Client: The target is ribosome maturation factor RimM from Oscillibacter: MKLEFVPAGRIVSVHGIRGELRVLPLEGEADFLTGFQTFYLEGKAVAAASCRVHKGMALLKLEGVEDRTAAESLRGKELLIRRADAGLAQGEYFDAELIGLDVYDGETGECVGELVRVDRYPASKVYTVRGVTEFLVPAVKDAFILGVDLENNRMDIRMWEGLAE

The starting nanobody is: EVQLVESGGGLVQAGGSLRLSCAASGFTSSRYIFTWYRQAPGKEREWVAAILSDGVTIYADSVKGRFTISRDNSKNTVYLQMNSLKPEDTAVYYCNVMGLLSTTTMEPYWGQGTQVTVSS

Here is the predicted structure of the unmutated complex.
Amino acid sequence: MKLEFVPAGRIVSVHGIRGELRVLPLEGEADFLTGFQTFYLEGKAVAAASCRVHKGMALLKLEGVEDRTAAESLRGKELLIRRADAGLAQGEYFDAELIGLDVYDGETGECVGELVRVDRYPASKVYTVRGVTEFLVPAVKDAFILGVDLENNRMDIRMWEGLAE
Amino acid sequence: EVQLVESGGGLVQAGGSLRLSCAASGFTSSRYIFTWYRQAPGKEREWVAAILSDGVTIYADSVKGRFTISRDNSKNTVYLQMNSLKPEDTAVYYCNVMGLLSTTTMEPYWGQGTQVTVSS
């Protein structure tokens, strides 16, 4: 389902004594987070003072988070972005928007389940679909993922032998 | 346990050919998908070709007509025949297997890769 606000990072620890946050990216790579001037934390807009990539995470300074005590209070919380601020091209989507899509066999048109999980690995993604059983689909556009229609809550996939067993 | 060992990489001139092999072991089911991926320096790993358990083959547009994926079930080995090689095919090539049965893990299994270098 298309989201107005997208979880883009999770605060995992504090860096230093001046309130800098270590943020794990939840969409794409850490450099994605460097492109935003505003994050949303607990429903409130917070300006980014600086953001840089370090060892696969973002080191993020938020305005108003000035010391270690303030930063520690944010540990475990998610940083959201406004979808409109991401500059997505037509037909692009976030992994978070795929959760809950009805999944269809692109050849037969039959519903085969619901997308329940996206797992990100180095160099690959895997979708978990829950139908009669749970099964895995490589998240490779055109090879296995034939179409995504967020407006109609729909994903079309290439089915093959044993997927739905 | 599942193990994948790629071989057959090397240095070749543009227009040449190489055949990659991926020797697999530890499988007890024929319900899995073999995929070749590649990763060029500074780029993300991208899929190249896949062979499904029913024998259907799928290719990335950049390699269609030049690469052929095949499988020898008696040797539990997957091959990638690469013809008409171009410098842009230069990459580390990885064999990947993903099971259709989610009984133990949902993670793909990867080999360690084999380097292919195509000189102009």

Consultant: All structures and binding outcomes here are predictions drawn from a modeled interface, not measurements.

Client: Numbering each chain sequentially, what does the binder substitution L52A do?

Consultant: It is predicted to diminish binding. L52, in CDR2, rests against target W160, and with alanine there is no reliable pose. A lone methyl probably covers too little of that ring. The starting design remains the current lead.

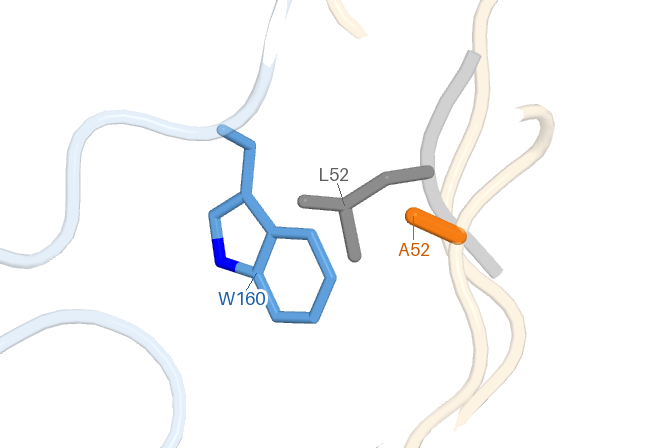
L52A beside target W160, with the old side chain gray, the new one orange and target residues blue. In every panel, a dashed line is a polar contact in that particular model; only those that persist from model to model count as bonds in the text.

Client: What about M98V in CDR3?

Consultant: Predicted affinity decreases. M98 lies against target V126, L136 and P138, whereas valine keeps no consistent contact. It is likely too short to reach this nonpolar patch.

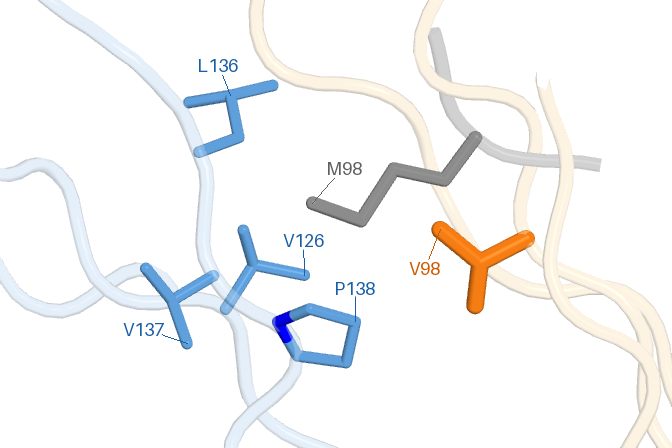
M98V with target V126, L136, V137 and P138.

Client: And I33Y in CDR1?

Consultant: That is predicted to be deleterious. I33 also touches target W160, and the variant cannot be placed with confidence. Tyrosine may be too bulky here.

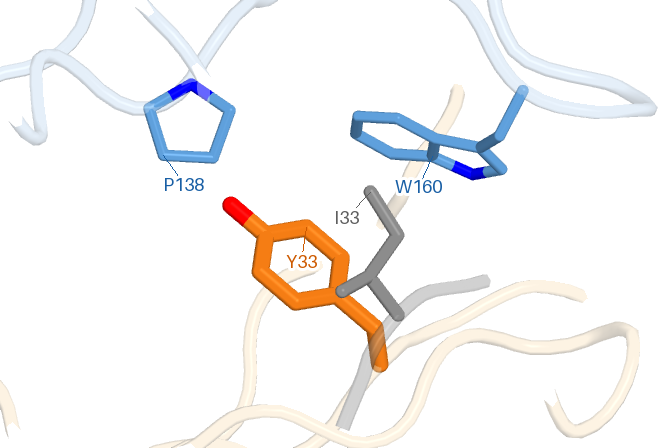
I33Y with target P138 and W160.

Client: Suppose one round combines L52E with L100P, S102K and T105N in CDR3?

Consultant: Predicted affinity decreases sharply, and no dependable pose emerges. L52 and L100 both contact target W160, while S102 and T105 only graze target E134 and L136, respectively. Charge beside the tryptophan or a proline constraining the loop could be responsible, but the effects cannot be separated.

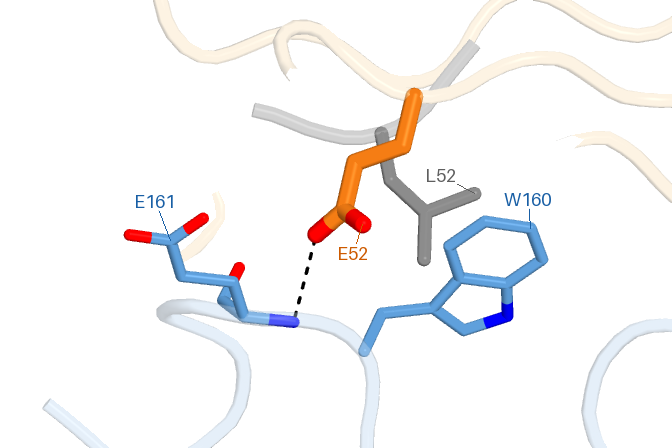
L52E with target W160 and E161.

Client: How does R31D in CDR1 fare?

Consultant: It is predicted to diminish binding. R31 just brushes target E165, so aspartate might bring like charges together, though the variant's pose is too uncertain to tell.

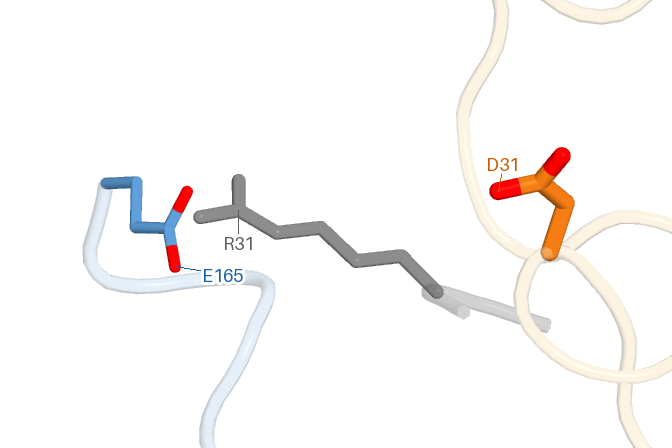
R31D with target E165.

Client: What about R31A, I33E, A50V and L100E together?

Consultant: The set is predicted to be strongly deleterious, leaving no trustworthy pose. Two nonpolar neighbors of target W160, I33 and L100, become acids, which are costly to bury. That is a plausible cause, but R31 near target E165 and CDR2's A50 near target F144 change too.

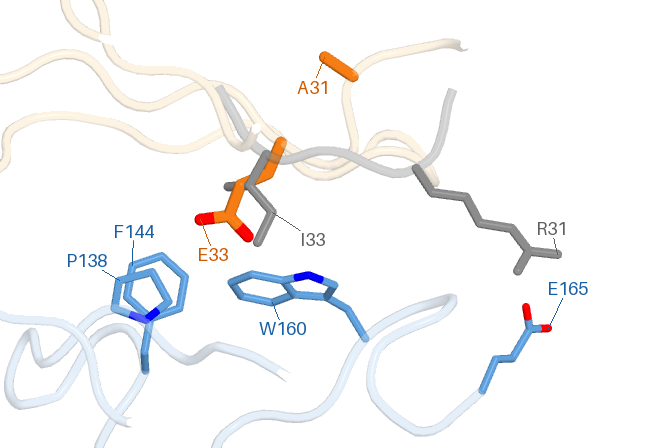
I33E and R31A overlaid on the earlier pose, with target P138, F144, W160 and E165.

Client: And P108Y in CDR3?

Consultant: It is predicted to be neutral. Proline touches target Y121 and V126; tyrosine keeps only Y121. As the pose shifts, binder M106 takes over from M98 against target V126, and binder E107 leaves target Y121. These changes may roughly cancel, and the current lead stays.

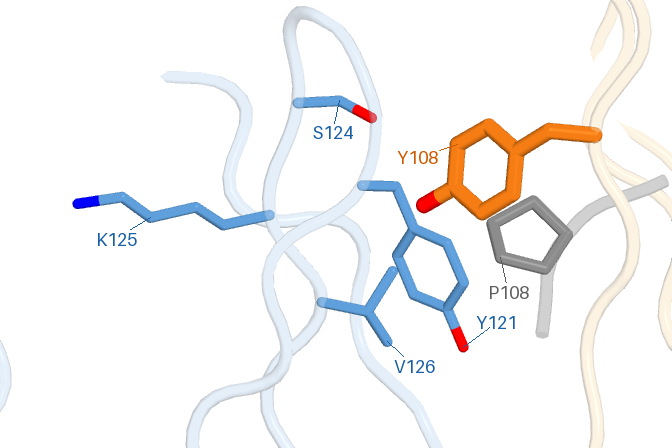
P108Y with target Y121, S124, K125 and V126.

Client: What about P108R?

Consultant: Predicted affinity decreases greatly, with no reliable placement. Since tyrosine is tolerated, size alone seems an unlikely cause. A positive charge may sit poorly against target Y121 and V126, near K125.

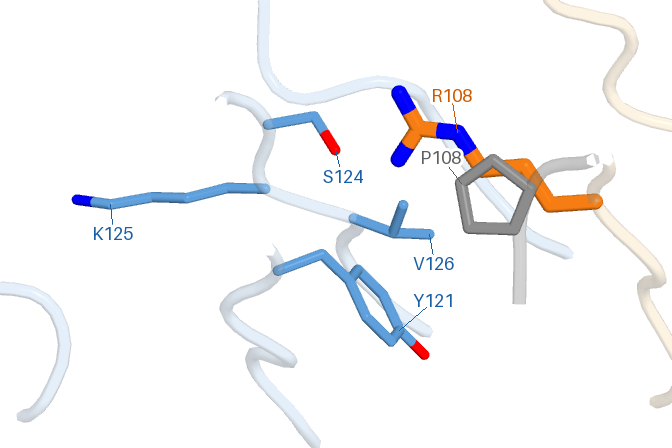
P108R overlaid on the earlier pose, with target Y121, S124, K125 and V126.

Client: What does L52P do?

Consultant: It is predicted to boost binding, and this variant becomes the current lead. Proline meets target W160 just as leucine does, so the contacts do not explain the gain. Its ring may steady CDR2 while offering more nonpolar surface than alanine.

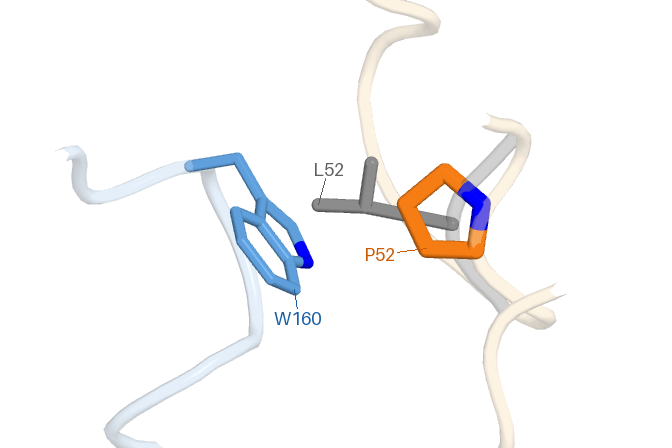
L52P with target W160, the old binder overlaid on the new pose.

Client: From there, P52F?

Consultant: Predicted affinity increases, so F52 is carried forward. Phenylalanine keeps target W160 and also reaches F144, suggesting that an aromatic ring suits this aromatic pair. Elsewhere, binder S102 gains target L136, while binder I33 loses W160.

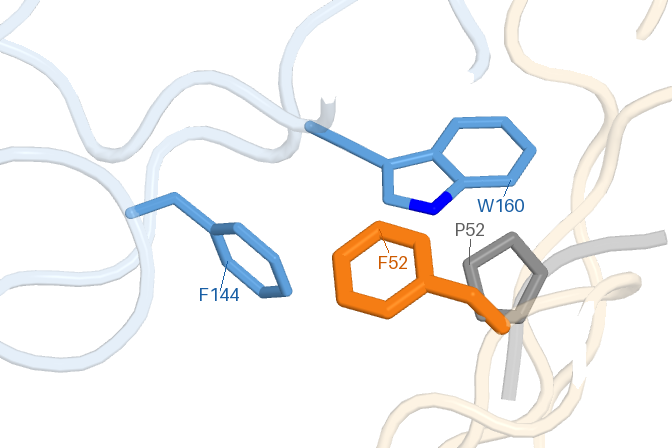
P52F with target F144 and W160.

Client: How about M106L in CDR3?

Consultant: It is predicted to be deleterious, and M106 stays. Methionine only skims target L136, while leucine engages E134, F135 and L136. The pose shifts, bringing binder I33, Y37 and R45 against target W160, S124 and A123, respectively. However, binder S102 loses its hydrogen bond to target E134's backbone and its packing against E134 and L136. Those losses may outweigh the new contacts.

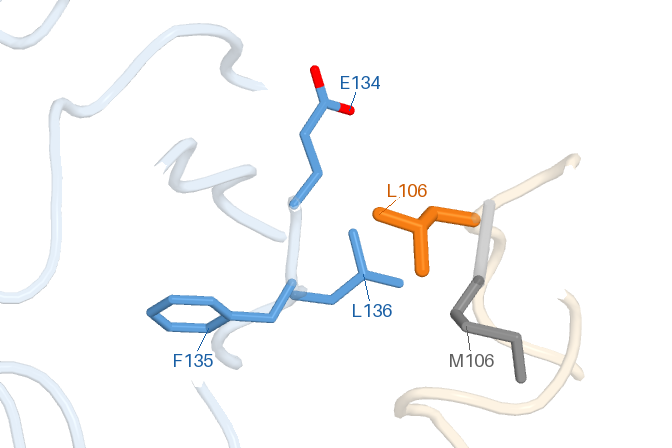
M106L with target E134, F135 and L136, the old binder overlaid on the new pose.

Client: And I58L in CDR2?

Consultant: This substitution is predicted to diminish binding. Both isomers lie against target F144 and R158, although binder S102 loses touch with target L136. The contacts offer little explanation beyond that.

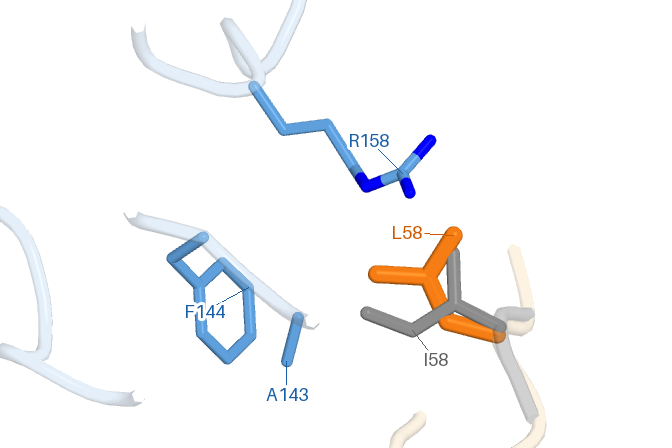
I58L with target A143, F144 and R158.

Client: What happens with R31N?

Consultant: Predicted affinity decreases steeply. In the current lead, R31 lies along target W160 and E165 and hydrogen-bonds to the backbone of G162. Asparagine keeps only the hydrogen bond, and binder S102 loses its bond to target E134 and its contact with L136. Arginine's reach and positive charge probably both matter, which also fits R31D.

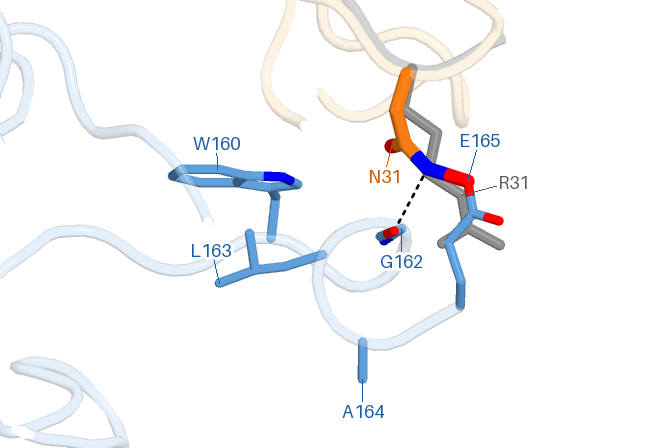
R31N with target W160, G162, L163, A164 and E165.

Client: What about a round with I58L, M98W, G99L and L100W?

Consultant: Together they are predicted to be beneficial, and all four enter the current lead. W98 keeps target V126 and P138, gives up L136, and adds S124, K125 and V140. W100 loses leucine's backbone hydrogen bond with target L136 but covers L163 as well as W160. L58 retains target R158 without F144, and L99 has no stable contact where glycine grazed target L136.

Elsewhere, binder I33 regains target W160, framework W47 meets target D142, and binder M106's backbone hydrogen-bonds to target Y121, while binder S102 lets go of target E134 and L136. The broad tryptophan rings plausibly help, especially as I58L alone is unfavorable, but no variant isolates them.

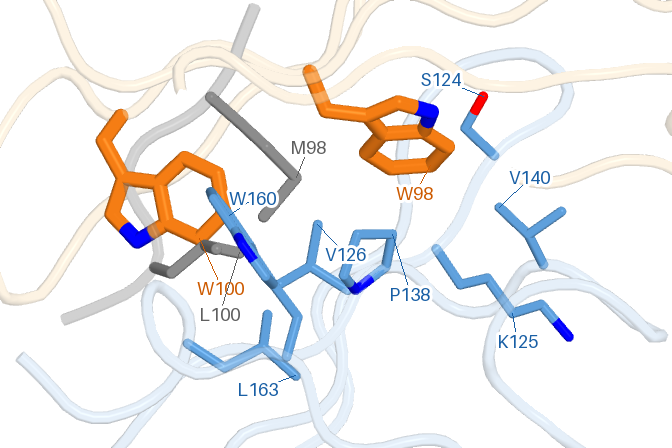
M98W and L100W with target S124, K125, V126, P138, V140, W160 and L163.

Client: And D54E in CDR2?

Consultant: Predicted affinity is essentially unchanged, so D54 stays. Aspartate hydrogen-bonds to target W160 and rests against it, whereas the longer glutamate hardly meets it. Binder L58 picks up target F144, which may compensate.

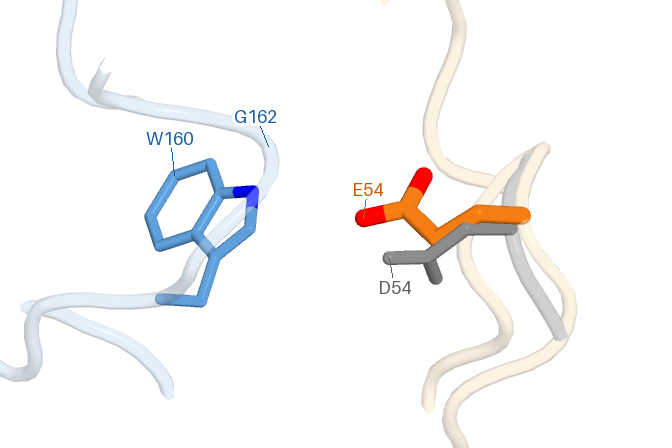
D54E with target W160 and G162.

Client: Which design is best overall?

Consultant: The one carrying L52F, I58L, M98W, G99L and L100W. Its predicted affinity is far above the starting design's, with moderate confidence in the modeled interface. Its sequence is: EVQLVESGGGLVQAGGSLRLSCAASGFTSSRYIFTWYRQAPGKEREWVAAIFSDGVTLYADSVKGRFTISRDNSKNTVYLQMNSLKPEDTAVYYCNVWLWLSTTTMEPYWGQGTQVTVSS

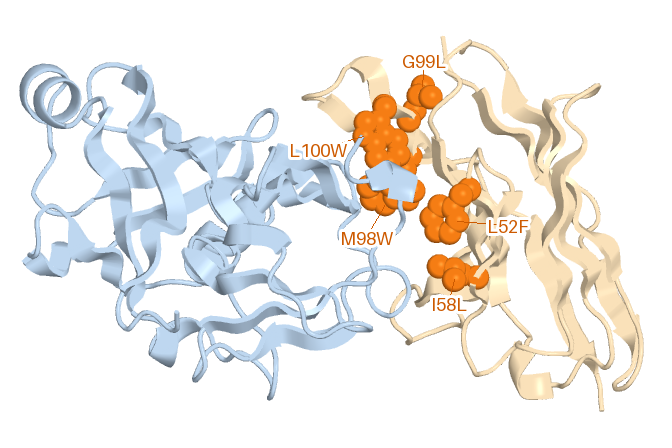
The final complex, with the target pale blue, the binder pale orange and side chains that differ from the start as orange spheres.

Client: So what does this target want from a binder?

Consultant: The predictions favor nonpolar coverage of two target areas. Around target F144 and W160, they favor an aromatic ring at binder position 52, isoleucine at 33 and a large nonpolar residue at 100. Around target V126, P138 and V140, they favor a long or broad side chain at binder position 98, alongside M106, though the tryptophans at 98 and 100 are supported only as part of a combination. At the edge, they favor binder R31, which in the final model forms a salt bridge with target E165 and hydrogen-bonds to the backbone of G162 and L163.

On the binder, they disfavor alanine at 52, valine at 98, tyrosine at 33, leucine at 106, arginine at 108 and shorter replacements for R31. Acids in place of the nonpolar residues around target W160 also look unfavorable, although they appear only in combined rounds.